Student: The target is an outer membrane protein beta-barrel domain-containing protein from Roseobacteraceae.

Target sequence: MTSKLALLTTVATFAAGTAMAQSSGDWTGFYAGAQVGYADIGTSLSGVDGDGAIGGLILGYDYDLGDWVVGGGFDYDWSDVDLSGAATVEDVWRLKARAGYKVNPQGLLYGVAGYADAGTDTLGSDDGWFIGAGYEQIVAPNVSIAGELLYHEFDNFNSTGVDVDATTFQIRAAYRF

Starting binder: QNNSSEELEFRIKQLKDIIEIIEKIKEAIIKKLEDDDDDDDDKREKKFLKTLLLFLTVVVPAAKIQLQQLQQQQ

Predicted starting complex, target first:
């Protein structure tokens, strides 16, 4: 726990400290930032679900192909979503890949998918997959804002026979190097 | 014209510095995985570190290509 936070924080902090103005319309490069939003979590057990705030740190790298951008990212989110008293979802991390189309030089409409791992206080942790979409707008020379909607699925969570699904919507803010 | 050349040199140095830091982070993760490898309590932490290492390992080659392209513009 502490080691994961320290490693992710160190990368994000150092990248932000070396930032400078980026050329307009070129998405190639590293980015680091944060996200906040809302999670709606359901399970295959009737009456066991929950919703609440979620947010954390983001890190990624994009490569600009002209009209298209492809990239990868890594998220670490904290949450405190109570599932009807059965468990609390405490964190989620993701390895993600995305591809998007520039609707203008500073705006990217993208799809995203990848691997997620969710941790709980009483049921342990397990992994799953996610898919989603978003829109990212460069709003200043090195700063972007995005909205991202993800659907996650964690089948047979930690061998309990319980399926867990989560839908998140998050606003993401990034410094682009 | 001097400003454009200075901006390119800055971008090149910045990218070199970022790549170097990422390589050091990768080395630290590898060492951590070697040192903490024998305990079931560390299984999730190990998965996290391996996944982060995978991400960093995949993006470094892309960043090096970016660096090479910037250097060819000098």
């Amino acid at each position: 726990m502490t080691s994961k936070l320290a490693l992710l924080t160190t990368v994000a902090t150092f990248a932000a400290g070396t930032a400078m103005a980026q050329s307009s319309g070129d998405w190639t490069g590293f980015y680091a930032g944060a996200q906040v939003g809302y999670a709606d979590i359901g399970t295959s057990l009737s009456g066991v679900d929950g919703d609440g705030a979620i947010g954390g740190l983001i890190l990624g790298y994009d490569y600009d192909l002209g009209d298209w951008v492809v990239g990868g990212g890594f998220d670490y989110d904290w949450s405190d979503v109570d599932l009807s008293g059965a468990a609390t979802v405490e964190d989620v991390w993701r390895l993600k890949a995305r591809a998007g189309y520039k609707v203008n030089p500073q705006g990217l409409l993208y799809g995203v998918a990848g691997y997620a791992d969710a941790g709980t206080d009483t049921l342990g942790s397990d992994d799953g997959w996610f898919i989603g979409a978003g829109y990212e707008q460069i709003v200043a020379p090195n700063v972007s804002i995005a909205g991202e909607l993800l659907y996650h699925e964690f089948d047979n969570f930690n061998s309990t026979g319980v399926d867990v699904d989560a839908t998140t919507f998050q606003i993401r803010a990034a410094y682009r190097f | 014209q001097n400003n454009s050349s200075e901006e390119l040199e800055f971008r090149i140095k910045q990218l070199k510095d970022i790549i170097e830091i990422i390589e050091k982070i990768k080395e630290a993760i590898i060492k951590k995985l070697e040192d903490d490898d024998d305990d079931d309590d560390d299984k999730r932490e190990k998965k996290f570190l391996k996944t982060l290492l995978l991400f960093l390992t995949v993006v470094v080659p892309a960043a090096k290509i970016q660096l090479q392209q910037l250097q060819q513009q000098q």

All structures and binding effects discussed here are computed rather than measured.

What does the binder replacement R44H do?

Tutor: R44 forms salt bridges with target D91 and D117 and rests against S125, near the like-charged K4. With histidine, predicted affinity decreases sharply. H44 hydrogen-bonds to both aspartates but is usually uncharged, so the lost charge pairing may matter here.

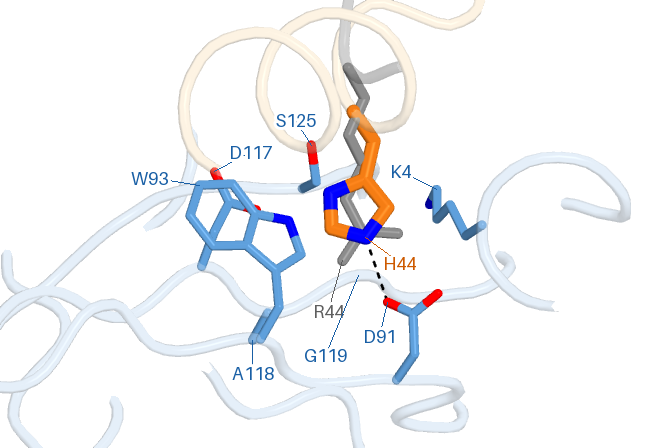
R44H near target D91, D117 and S125, with the old side chain gray, the new one orange and target residues blue. Here and below, any dashes link polar atoms that lie close in one sampled model; the text goes by what most predictions agree on, which may be fewer bonds.

Student: What about K32H+V59D on the starting design?

Tutor: K32, in the first helix, has no stable target contact; V59, in the second, lies against target F30 and Y61. The pair is predicted to be very damaging, leaving no reliable binding arrangement. Burying a charge against aromatic rings is a plausible cause, though neither replacement is isolated.

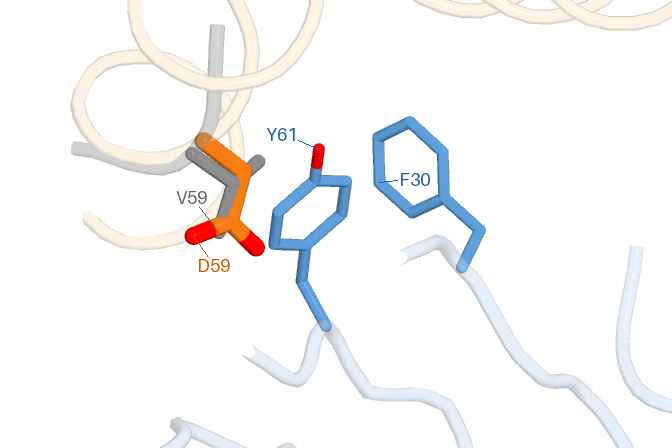
V59D beside target F30 and Y61.

Student: And F48A+L52E?

Tutor: F48 touches target K4, F74, Y76 and W93, and L52 also meets F74. Predicted affinity drops steeply, and the binder cannot be placed with confidence. Removing a ring while adding a charge probably spoils this hydrophobic patch.

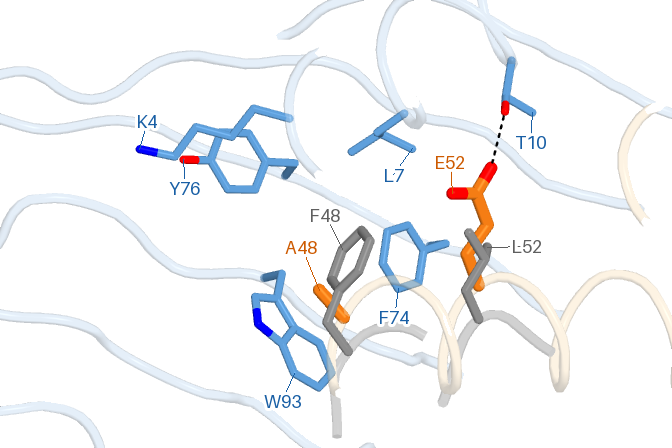
F48A+L52E with target F74, Y76 and W93.

Student: How does L54F+F55H fare?

Tutor: L54 grazes target L95, while F55 covers L59, G60, G72, G73, F74 and L95. This design is predicted to be damaging. The binder shifts, F54 finds no lasting partner, H55 loses L59 and G60, and binder Q69 loses its hydrogen bond to target Y63. The smaller, polar histidine may cover the flat, glycine-rich patch less well, but either replacement could contribute.

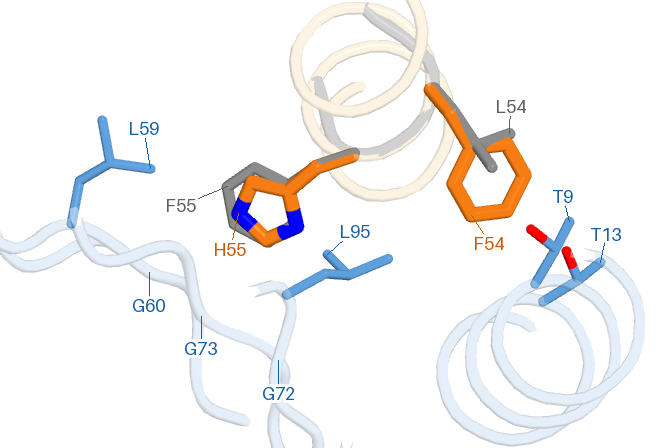
L54F+F55H near target L59, G60, G72, G73 and L95, with the old binder laid onto the new pose.

Student: What happens with V59S?

Tutor: Valine contacts target F30 and Y61, and its replacement is predicted to be tolerated, with little change. Serine keeps both contacts, suggesting that a small, uncharged side chain suffices. The starting design remains the baseline.

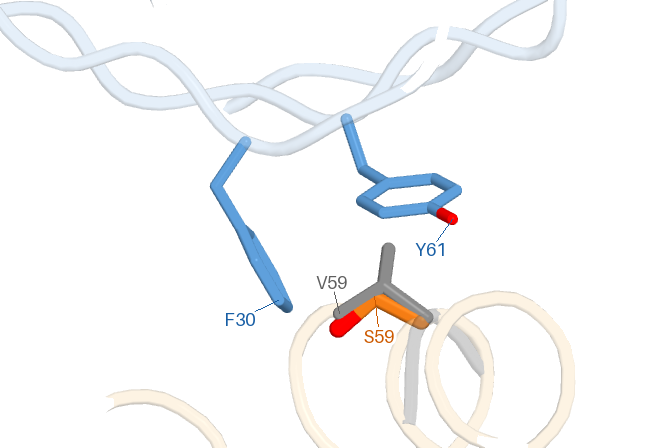
V59S beside target F30 and Y61.

Student: What about R44Y?

Tutor: This replaces the arginine paired with target D91 and D117. Predicted affinity decreases greatly. The binder moves, and Y44 hydrogen-bonds to D91 and the G119 backbone while touching W93 and A118. These additions apparently do not make up for the salt bridges.

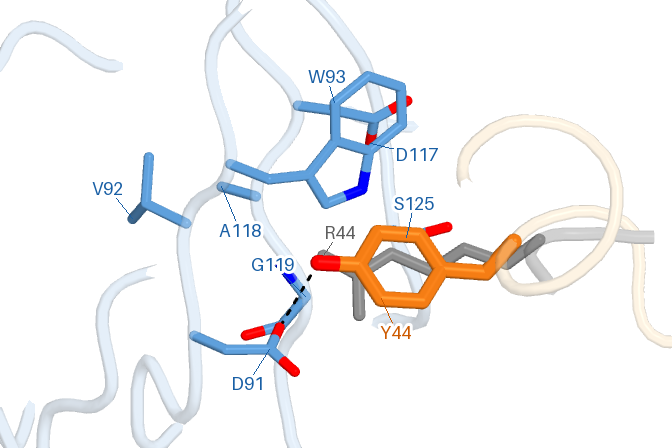
R44Y near target D91, W93, D117 and G119, with the old binder laid onto the new pose.

Student: And Q69Y?

Tutor: Q69, late in the second helix, hydrogen-bonds to target Y63. Tyrosine is predicted to be highly damaging. It only brushes target Q22 in a shifted complex, and binder Q66 loses its hydrogen bond to target Y61. The bulky ring may disrupt this polar edge.

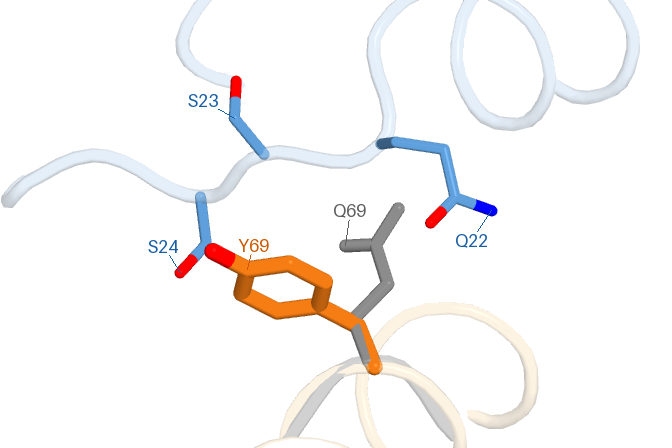
Q69Y near target Q22, S23 and S24, with the old binder laid onto the new pose.

Student: What does I21Y+V59L do?

Tutor: I21 rests on target F14, and V59 on F30 and Y61. Predicted affinity falls a long way, and no dependable complex emerges. Both side chains grow, so crowding is possible at either site.

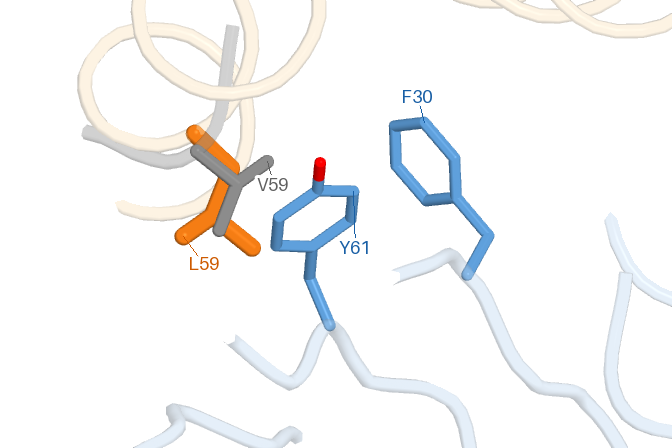
V59L beside target F30 and Y61.

Student: How about F55L+A63P?

Tutor: F55 spans the target patch around G60 and G72, and A63 sits against F30 and Y61. The combination is predicted to be severely damaging, with the binder's placement uncertain. Leucine lacks the flat ring and proline tends to break helices; either could be responsible.

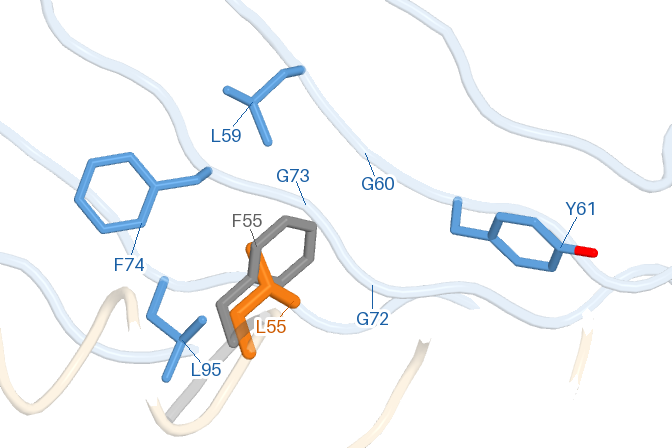
F55L with target L59, G60, G72, G73 and F74.

Student: And L15I?

Tutor: L15, in the first helix, leans on target F30. With its isomer, predicted affinity decreases. I15 keeps no consistent contact, although binder R11 gains a hydrogen bond to the target T28 backbone. Branching nearer the backbone probably makes F30 harder to reach.

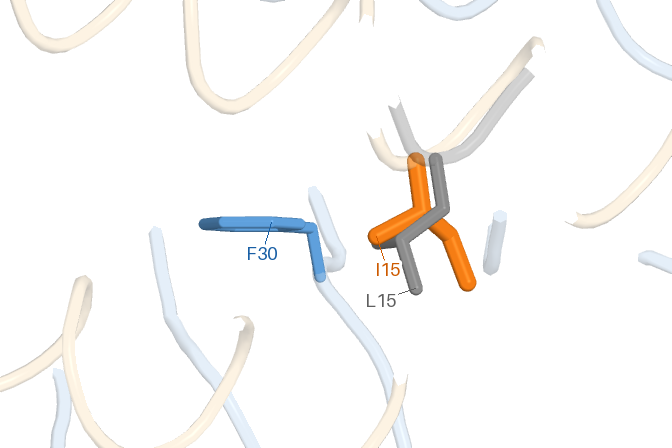
L15I beside target F30.

Student: What does T51G do?

Tutor: T51 presses against target F74, W93 and L95. Glycine is predicted to be advantageous, and this design becomes the baseline. G51 only skims those residues, while binder L54 settles onto L95 and binder K47 leaves W93. Glycine usually destabilizes helices, but here removing the side chain may let the helix seat better.

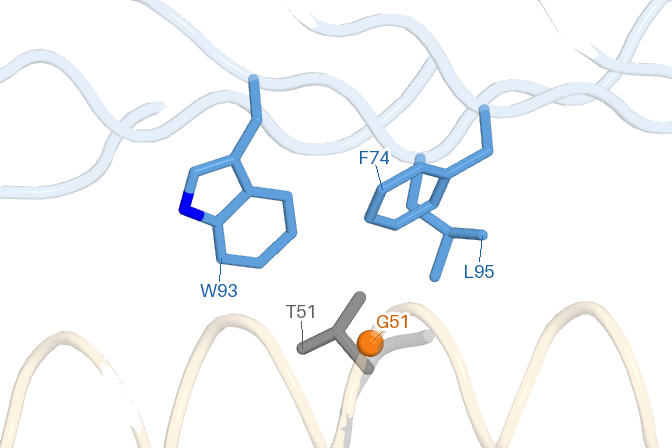
T51G near target F74, W93 and L95, with the old binder laid onto the new pose.

Student: With G51 in place, what about R44K+L52I?

Tutor: R44 now bridges target D91 and D117 and hydrogen-bonds to the D117 backbone; L52 contacts F74. Predicted affinity decreases. K44 pairs only with D91 and lies near the positive target K4, while I52 keeps F74 and adds L7. Lysine may be less able to span both aspartates, though its effect is not isolated.

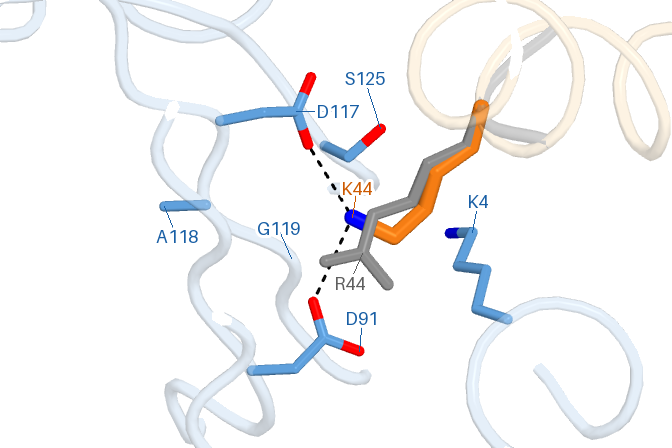
R44K near target K4, D91 and D117, with the old binder laid onto the new pose.

Student: And R44H+V59S?

Tutor: R44 holds the two target aspartates, and V59 meets F30 and Y61. Together the replacements are predicted to be tolerated, about level with the baseline, which stays. H44 hydrogen-bonds to both aspartates, S59 keeps its partners, and binder F55 loses target L95. The contacts do not explain why histidine is so costly in the starting design but not alongside G51 and S59. The need for charge at 44 seems to depend on context.

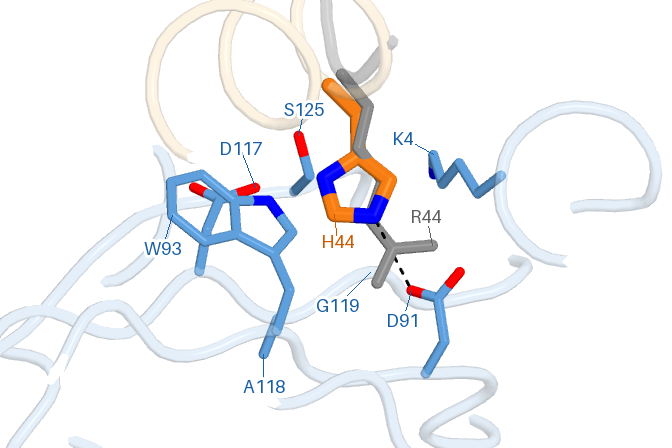
R44H near target D91, D117 and S125, with the old binder laid onto the new pose.

Student: What happens with G51N?

Tutor: G51 makes only glancing contact with target F74, W93 and L95. Asparagine is predicted to be damaging. It touches target W93, L95 and Y115, and binder K47 returns to W93. Like threonine, it makes more contact than glycine yet fares worse, suggesting that polar bulk fits poorly here.

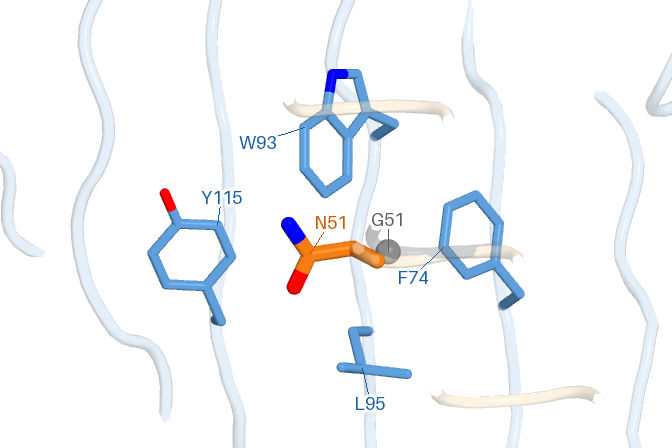
G51N near target F74, W93, L95 and Y115, with the old binder laid onto the new pose.

Student: How does A63F+Q69Y fare?

Tutor: A63 nestles against target F30 and Y61, with a backbone hydrogen bond to Y61; Q69 only lightly meets Y63 in this baseline. Predicted affinity decreases drastically, leaving no trustworthy arrangement. Phenylalanine may crowd position 63, but Q69Y alone is already very damaging in the starting design's predictions.

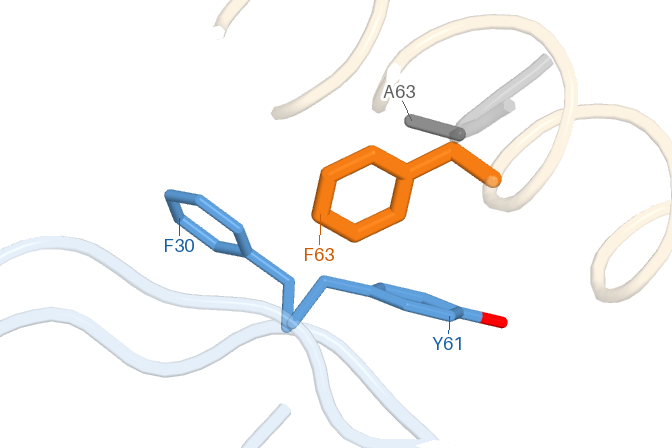
A63F beside target F30 and Y61.

Student: And R11K+V59S?

Tutor: R11, in the first helix, hydrogen-bonds to the target F177 backbone, and V59 touches F30 and Y61. The pair is predicted to be advantageous and becomes the baseline. K11 scarcely reaches F177, S59 retains both partners, and binder F55 loses target L95. These contacts do not explain the gain. V59S alone is neutral in the starting design, but R11K is never isolated, so neither can take the credit.

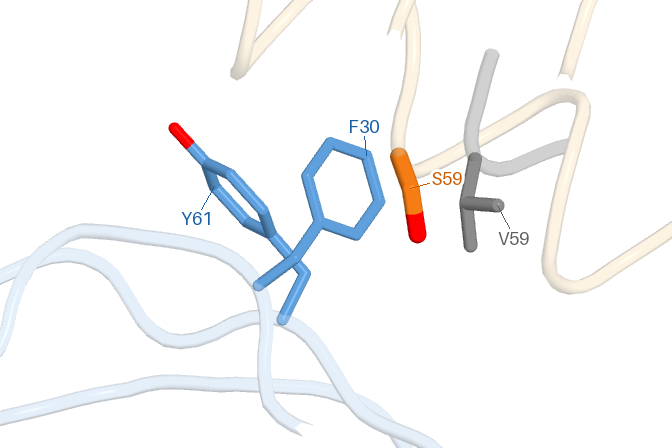
V59S beside target F30 and Y61.

Student: Which design is best overall?

Tutor: The one carrying R11K+T51G+V59S, which has a confidently modelled interface and is predicted to be far better than the start.

Its sequence is: QNNSSEELEFKIKQLKDIIEIIEKIKEAIIKKLEDDDDDDDDKREKKFLKGLLLFLTVSVPAAKIQLQQLQQQQ

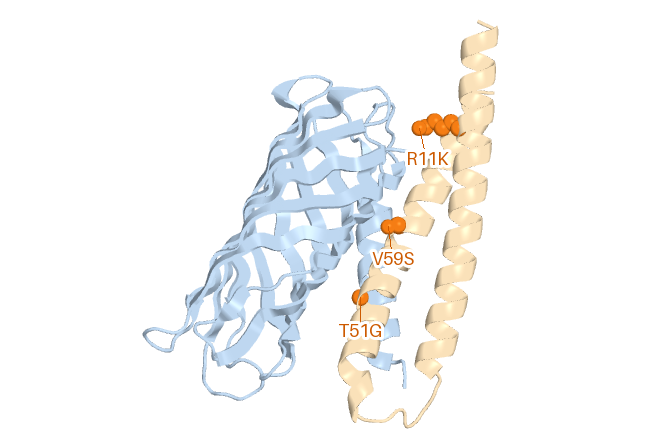
The final complex, with the target pale blue, the binder pale orange and side chains that differ from the start as orange spheres.

Student: What does this target want from a binder?

Tutor: The predictions favor a helix laid across the target's strands, with nonpolar F48, L52, L54 and F55 covering target F74, Y76, W93, L95 and the flat patch around G60 and G72. From the other helix, L15, I18 and I22 meet target F30, with leucine preferred over isoleucine at 15.

Between the large side chains, they favor small ones: glycine at 51, serine or valine at 59, and probably alanine at 63. At one end, arginine at 44 is the most dependable partner for target D91 and D117, with histidine tolerated in one context. At the other, glutamines at 66 and 69 hydrogen-bond to target Y61 and Y63.

They disfavor tyrosine at 44 or 69 and polar bulk at 51. Acidic residues at 52 or 59, bulk at 59 or 63, proline at 63 and losing phenylalanine at 48 or 55 also look best avoided, though that evidence comes only from paired replacements.